Student: The target is a putative gem-associated protein 6-like from Aspidochirotida: MEPVISHGESQTMNRSSESNQESFTAEQIRAMTPNNLRRFVDKTVCIKCGNNNEEASGIVYTVDPVSTSFVISNFADNQGKKSNLTVIPGHSLRLVTVTGICNEEQKQLLTEAFGNFVNSNKTPISDLESRKAELLQWFAKNRIPAQLAGEHDELIQVTDALFIEPPYQPENCLSRNEIILGKVQSLVKSMPT

The starting minibinder is: PSEKELKEIFLKEFKDFLENFFKEYGVDVPIKLLFNDFTAKEVKEYFEKLKYTIDRYMINWRN

Predicted complex (target, then binder):
């Protein structure tokens, strides 16, 4: 929806100009596409939320595209505060203000304290994404039209007639056409591991 | 159990689920939940919706 901001430095004091800080209302956030929500990742934000106008600030670790919930990160300090992640439900958002972009020191702290989901190599989600990609490639190799479908690209649509749900096994194929169902199930079973 | 006690139970379950989810990806930090204006029922419904999405379909959305 909105273009990007230039850098804002954290000035706090008597206010220099705040040109280029962007604020987004709850309505604007809920209307954003997943791709637009992704643009918040690695930006610093100040979020007003809840009936008491609570504030939470930090670096956006991720945004859940289903609920528009924000996950923000904060780092350990010398006063005993531990690093944490804070989940702010999308329904509670009132205003999201982008205050800047994560600098190189903060990027290092994110990596040290929180890791990178891609680098964790944890099996459950990684296995599902790998199998989805493998099946798409398998169908393409066999010249079967297949594409992603569903609100979160979670389904494989094979032709107009069949859907495959996670965990993308033969029994997860859904079709009203029993001939197509049987053929696609057999094709899925035949994929090399 | 009271409304407050039920909400605390549901928030704990939600917090534990998220901590385990992130820990499987190498992120072992405390999770804070800012659900102050939710009822216990709303917390439970929100958690079950998010849990369903994460367990079935969530792609690592962070680059």
């Amino acid at each position: 929806m909105e273009p990007v901001i230039s850098h804002g430095e954290s000035q706090t004091m008597n206010r220099s100009s705040e040109s280029n800080q962007e604020s987004f209302t709850a309505e604007q956030i809920r209307a954003m596409t997943p791709n637009n929500l992704r643009r918040f990742v690695d930006k610093t934000v100040c979020i007003k939320c809840g009936n008491n106008n609570e504030e939470a600030s930090g670096i956006v670790y991720t945004v859940d595209p289903v609920s528009t919930s924000f996950v923000i990160s904060n780092f350990a300090d010398n006063q005993g505060k531990k690093s944490n992640l804070t989940v702010i439900p999308g329904h509670s958002l009132r205003l999201v203000t982008v205050t800047g972009i994560c600098n190189e020191e903060q990027k290092q702290l994110l990596t040290e304290a929180f890791g990178n989901f891609v680098n964790s190599n944890k099996t459950p989600i990684s296995d599902l994404e790998s199998r989805k990609a493998e099946l798409l490639q398998w169908f393409a190799k066999n010249r079967i039209p297949a594409q992603l479908a569903g609100e979160h690209d979670e389904l494989i649509q094979v032709t107009d007639a069949l859907f495959i749900e996670p965990p993308y096994q033969p029994e997860n194929c859904l079709s009203r056409n029993e001939i197509i169902l049987g053929k696609v199930q057999s094709l899925v079973k035949s994929m090399p591991t | 159990p009271s409304e407050k006690e039920l909400k605390e139970i549901f928030l704990k379950e939600f917090k534990d689920f998220l901590e385990n989810f992130f820990k499987e990806y190498g992120v072992d930090v405390p999770i804070k939940l800012l659900f102050n204006d939710f009822t216990a029922k709303e917390v439970k419904e929100y958690f079950e919706k998010l849990k369903y999405t994460i367990d079935r379909y969530m792609i690592n959305w962070r680059n």

Where do they meet?

Tutor: Binder residues 30 to 34 pair backbone to backbone with the target's strand at L85 and V87. The binder's first helix lies by target F114 and F117, and its second by target S67 and P89. Every structure and outcome here is a computational prediction, with no assay behind it.

Student: What do I31->G and F35->A do to the binder?

Tutor: They are predicted to be strongly deleterious. I31, in the pairing strand, rests on target L85, and loop residue F35 on target P89. With both side chains stripped back, no reliable binding mode emerges, probably because too much hydrophobic surface is gone.

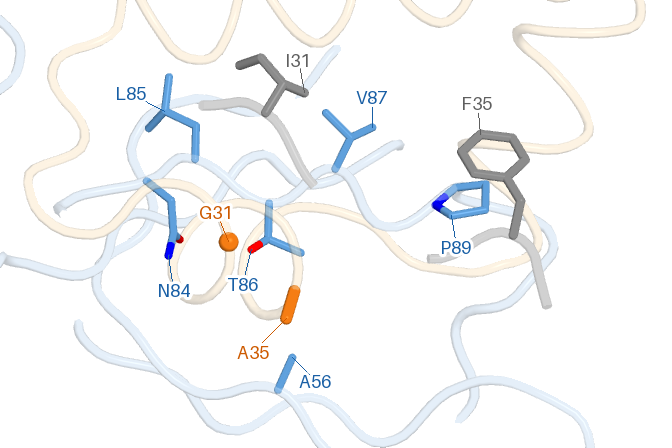
I31->G and F35->A near target L85 and P89, with old side chains gray, new ones orange and target residues blue. Here and below, any dashes link polar atoms that lie close in one sampled model; the text counts only contacts that most of the models share.

Student: And Y46->S with W61->S?

Tutor: Predicted affinity falls. Y46, in the second helix, hydrogen-bonds to target S67 and S69 and covers P89, whereas serine only grazes P89 and H91. Near the binder's end, W61 lies against target P34, L37, R38, V63 and P65, and serine holds none of them. Either loss could matter.

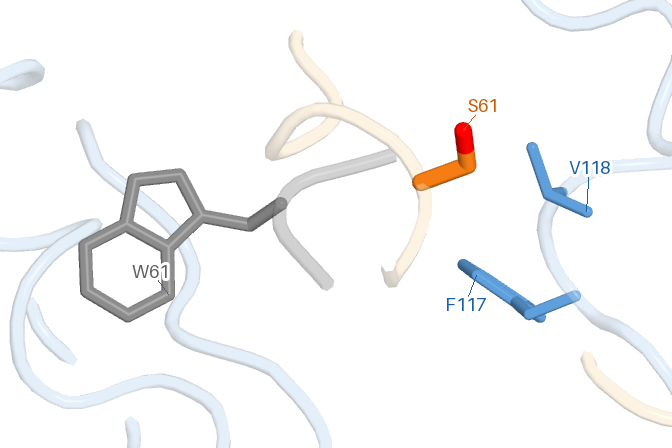
W61->S, with target F117 and V118.

Student: What about Y25->F and L50->Y?

Tutor: The modelled interaction gets stronger, and this variant becomes the working design. In the second helix, L50 only brushes target D64, while the larger tyrosine lies against V66 and S67. In the first helix, F25 touches target F117 less than Y25 does. That suggests Y50 supplies the gain, though the mutations come together and the binder repositions.

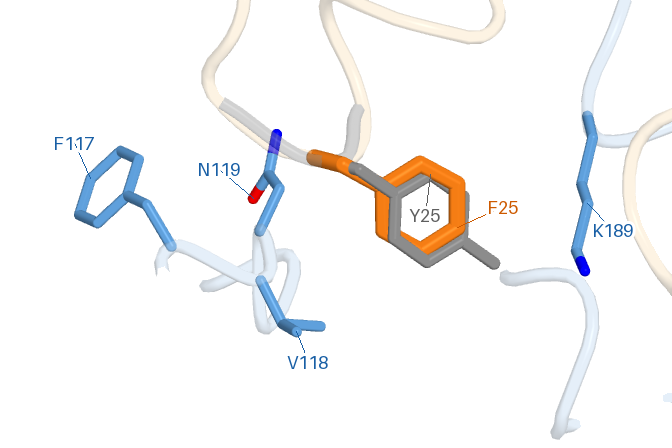
Y25->F beside target F117, V118 and N119.

Student: How does N20->S with F35->S fare?

Tutor: Predicted affinity falls sharply. Position 20, in the first helix, has no lasting target contact either way. The small, polar S35 lets go of target P89, the likelier cause.

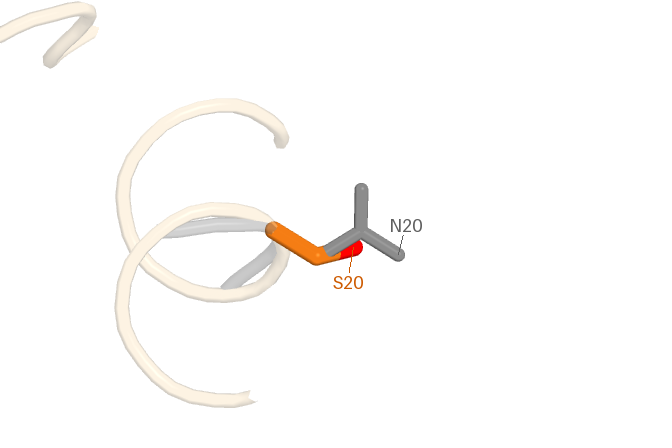
N20->S, with no target residue close enough to draw.

Student: Suppose we combine N20->Y, G26->S and Y50->I.

Tutor: That is predicted to be deleterious. Y20 stays clear of the target, and loop residue S26 just skims its N116. I50 gives up target V66 and S67 and merely brushes D64, as leucine does, so this spot seems to suit a longer, aromatic side chain.

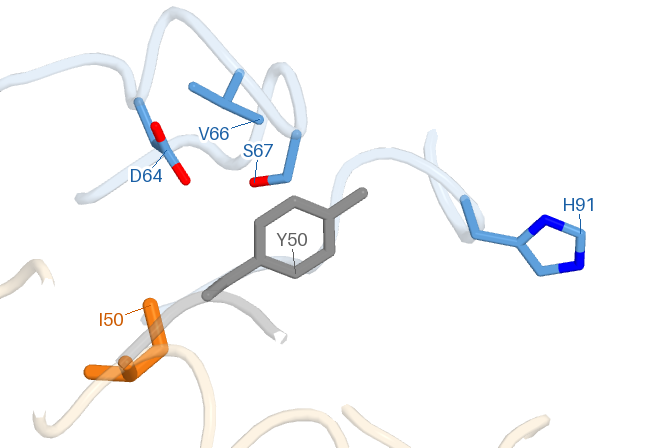
Y50->I near target D64, V66 and S67.

Student: What happens with N20->Q, Y46->A and R56->N?

Tutor: The modelled interaction gets much weaker. Q20 makes no contact, and N56, in the third helix, hardly reaches target K122 and T123. Alanine lacks Y46's ring and hydroxyl, losing target S67, S69 and P89. Binder D37 also loses its hydrogen bond to target S92, and Y50 leaves V66, so removing Y46 may unsettle the wider interface.

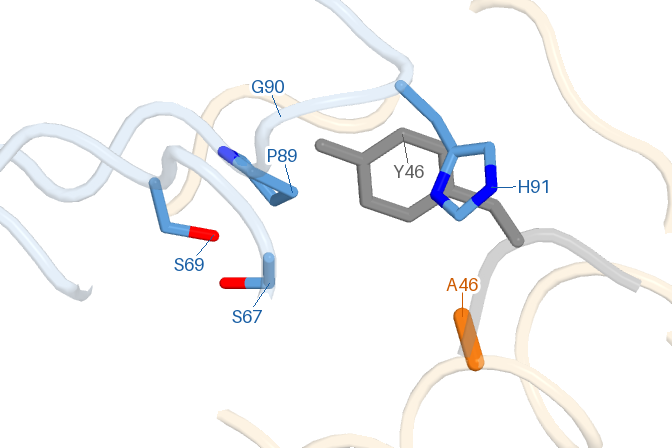
Y46->A facing target S67, S69 and P89.

Student: And E24->Q with K51->T?

Tutor: Predicted affinity falls, and the mutated positions explain little. E24 only grazes target N119 and N121, and neither Q24 nor either residue at 51 holds a contact. However, the binder shifts and Y50 comes off target V66 and S67, a possible indirect cause.

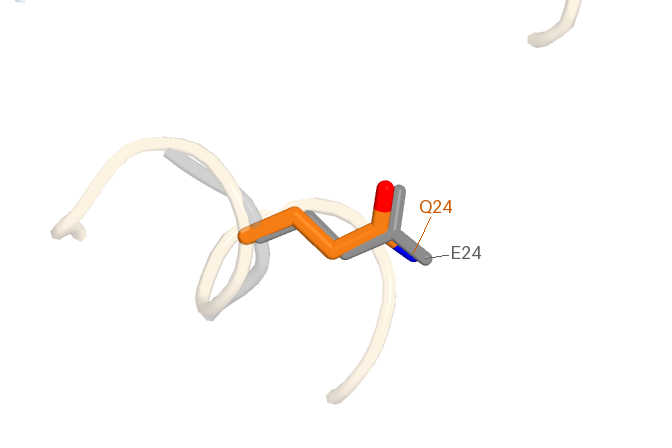
E24->Q, with no target residue in range.

Student: What do F38->L and M58->L bring?

Tutor: They are predicted to be neutral, so neither is kept. Loop residue 38 loosens its contact with target P89. In the third helix, L58 retains target Y61 but loses methionine's contacts with T62 and V71. Binder F35 picks up target V87, perhaps compensating.

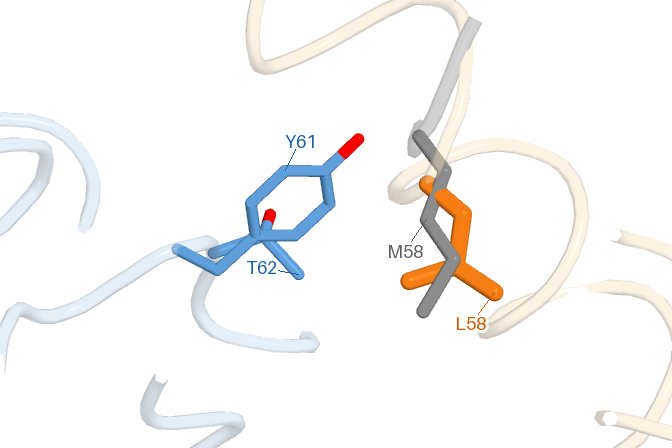
M58->L beside target Y61 and T62.

Student: How about F17->L and N36->H?

Tutor: The modelled interaction gets weaker. Helix position 17 has no stable target contact, and in the loop H36 preserves asparagine's hydrogen bond to target E54. Neighboring D37 trades its bond to target S92 for one to the N51 backbone, but the contacts give no clear cause.

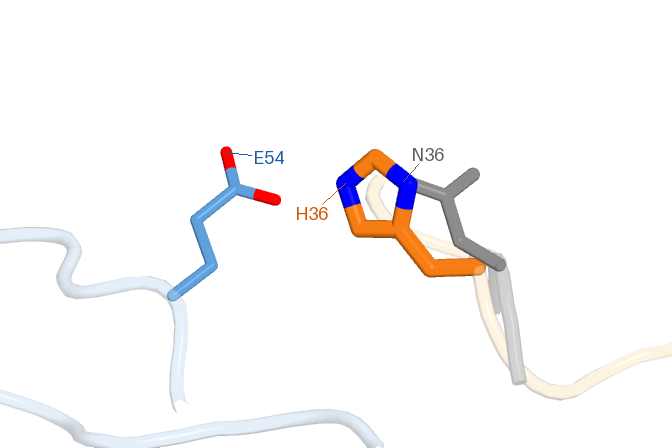
N36->H next to target E54.

Student: What if V29->Y accompanies F38->L?

Tutor: The pair is predicted to be deleterious. V29, just before the binder's strand, nestles against target S83, N84, L85 and F114. Tyrosine reaches F75 and A113 but abandons L85 and F114, and binder Y50 loses target V66 and S67. L38 still touches target P89 and also appears in a neutral variant, so I suspect the bulk of Y29.

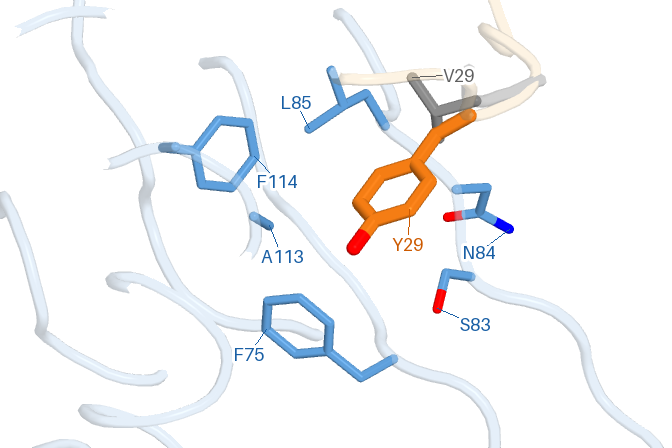
V29->Y among target F75, S83, L85 and F114.

Student: And G26->Q with Y52->I?

Tutor: Predicted affinity falls. Neither loop position engages the target before or after, and the shifted binder even gains contacts elsewhere, so the interface doesn't explain it. Losing glycine might strain the binder's turn.

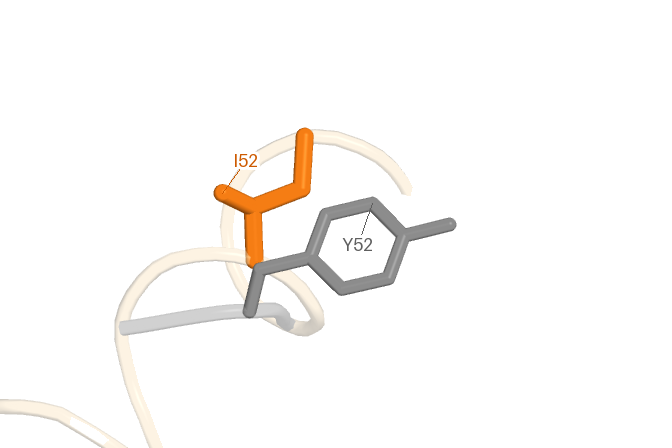
Y52->I, with no target residue near enough to show.

Student: What follows from D37->Q, Y57->Q and R62->H?

Tutor: The modelled interaction gets far weaker. Q37 stays against target G50 but loses the hydrogen bond to S92. In the third helix, Q57 keeps target P65 and adds D64. Near the binder's end, H62 still bonds to the backbone of target Y61 but, shorter and mostly uncharged, loses arginine's salt bridge with D42. The lost polar pairings are plausible causes, though neither is isolated.

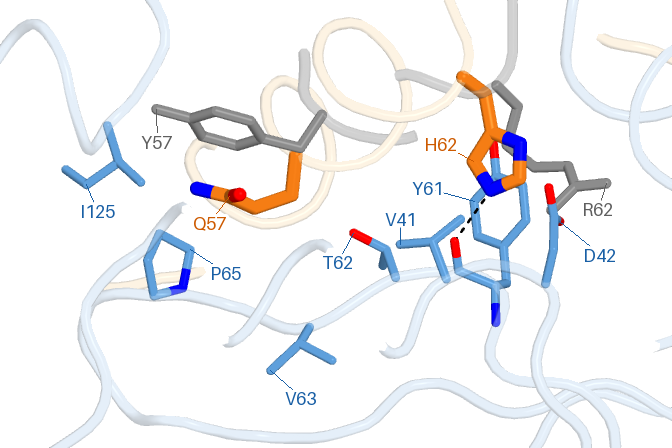
R62->H and Y57->Q, with target D42, Y61 and P65.

Student: How do L34->H and F35->W turn out?

Tutor: They are predicted to be strongly deleterious. H34 keeps the backbone pairing with target V87 and the contact with I88, loses T86, and gains C49 and a hydrogen bond to E54. W35 still sits on target P89. Those contacts hardly account for the drop; perhaps histidine is too polar beside I88, or tryptophan too large.

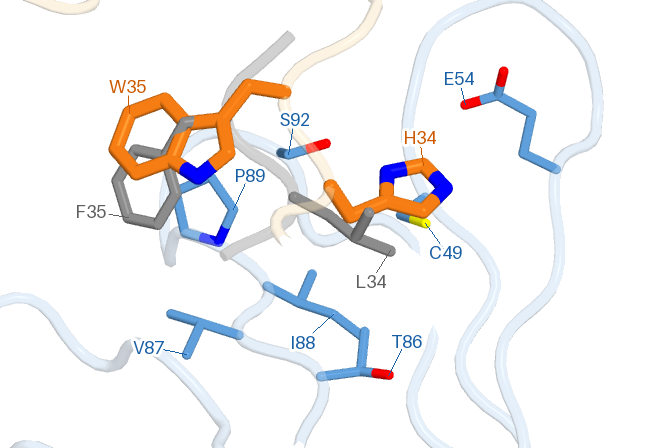
L34->H and F35->W near target E54, I88 and P89.

Student: What about N20->W, I31->S and K51->E?

Tutor: Predicted affinity falls steeply, and the binder has no dependable placement. Of the original three residues, only I31 touches the target, at L85. As with glycine there, losing a hydrophobic side chain probably undermines the strand pairing.

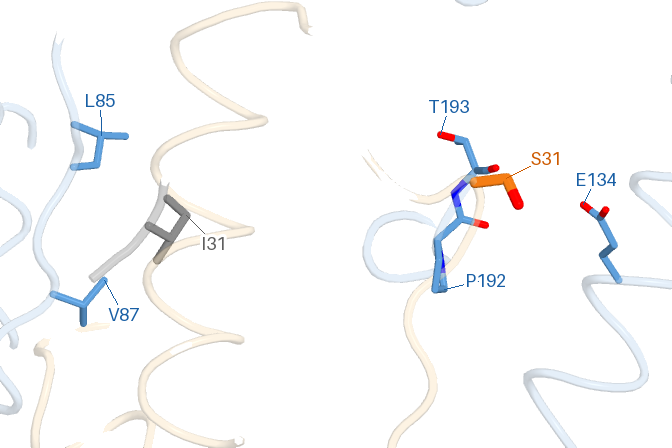
I31->S overlaid on the earlier pose, by target L85 and V87.

Student: And F21->K, E24->S and I31->L?

Tutor: Predicted affinity is essentially unchanged, so the working design stays. K21 and S24, in the first helix, hold no target contact. L31 rests on target L85 just as isoleucine does, suggesting that this position needs hydrophobic bulk more than one exact shape.

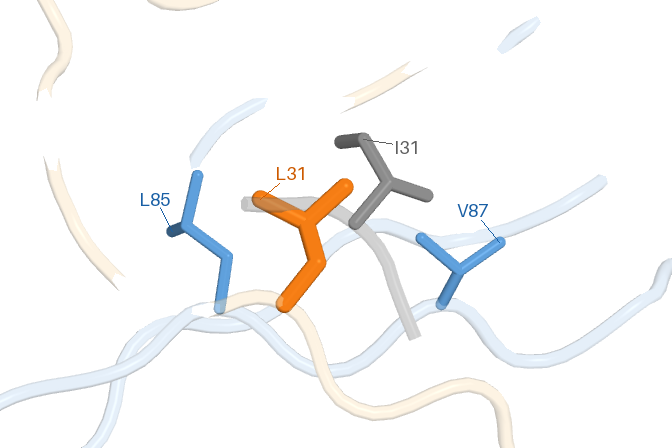
I31->L beside target L85 and V87.

Student: What do P30->D, F38->Y and N60->L do?

Tutor: They are predicted to be beneficial, and all three enter the working design. P30 pairs with the backbone of target L85 and touches N84. D30 pairs with both L85 and S83, and lies against K82. Unlike proline, aspartate has a backbone NH to donate, which may extend the strand pairing, and its charge could suit the lysine. Y38 stays on target P89, position 60 remains out of contact, and binder L34 gains target C49. No variant separates the three mutations.

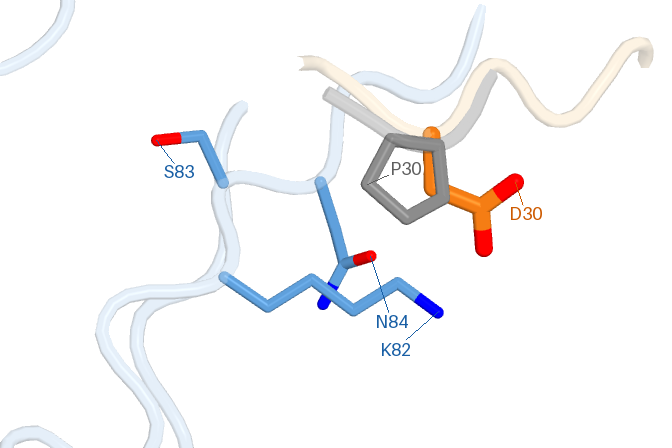
P30->D alongside target K82, S83 and N84.

Student: Which design is best overall?

Tutor: The one carrying Y25->F, P30->D, F38->Y, L50->Y and N60->L. Its modelled interaction is much stronger than the starting design's, and its interface is confidently predicted: PSEKELKEIFLKEFKDFLENFFKEFGVDVDIKLLFNDYTAKEVKEYFEKYKYTIDRYMILWRN

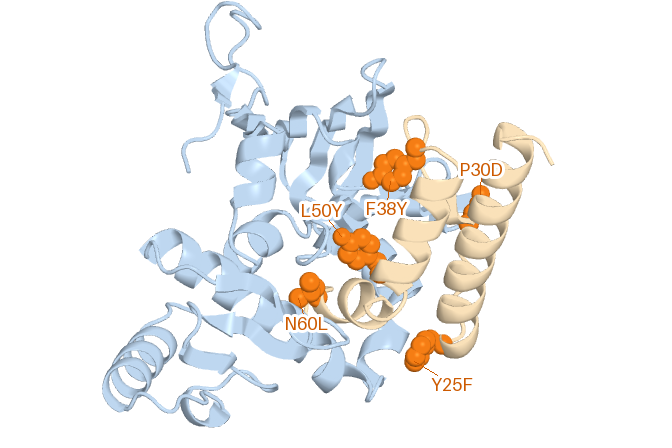
The final complex, with the target pale blue, the binder pale orange and side chains that differ from the start as orange spheres.

Student: So what does this target want from a binder?

Tutor: The predictions favor a strand paired with target S83, L85 and V87, with aspartate at binder position 30 and isoleucine or leucine at 31. Around it they favor hydrophobic side chains: compact V29 by target L85, L34 on I88, F35 on P89, and first-helix phenylalanines against F114 and F117. They also favor binder Y46 bonding to target S67 and S69, Y50 covering V66 and S67, D37 bonding to S92, and R62 pairing with D42.

Most mutations come in groups, so individual roles remain inferences. Still, the predictions argue against tiny side chains at binder positions 31, 35 and 46, tyrosine at 29, isoleucine at 50, histidine at 34 together with tryptophan at 35, and giving up the polar pairings of D37 and R62 together.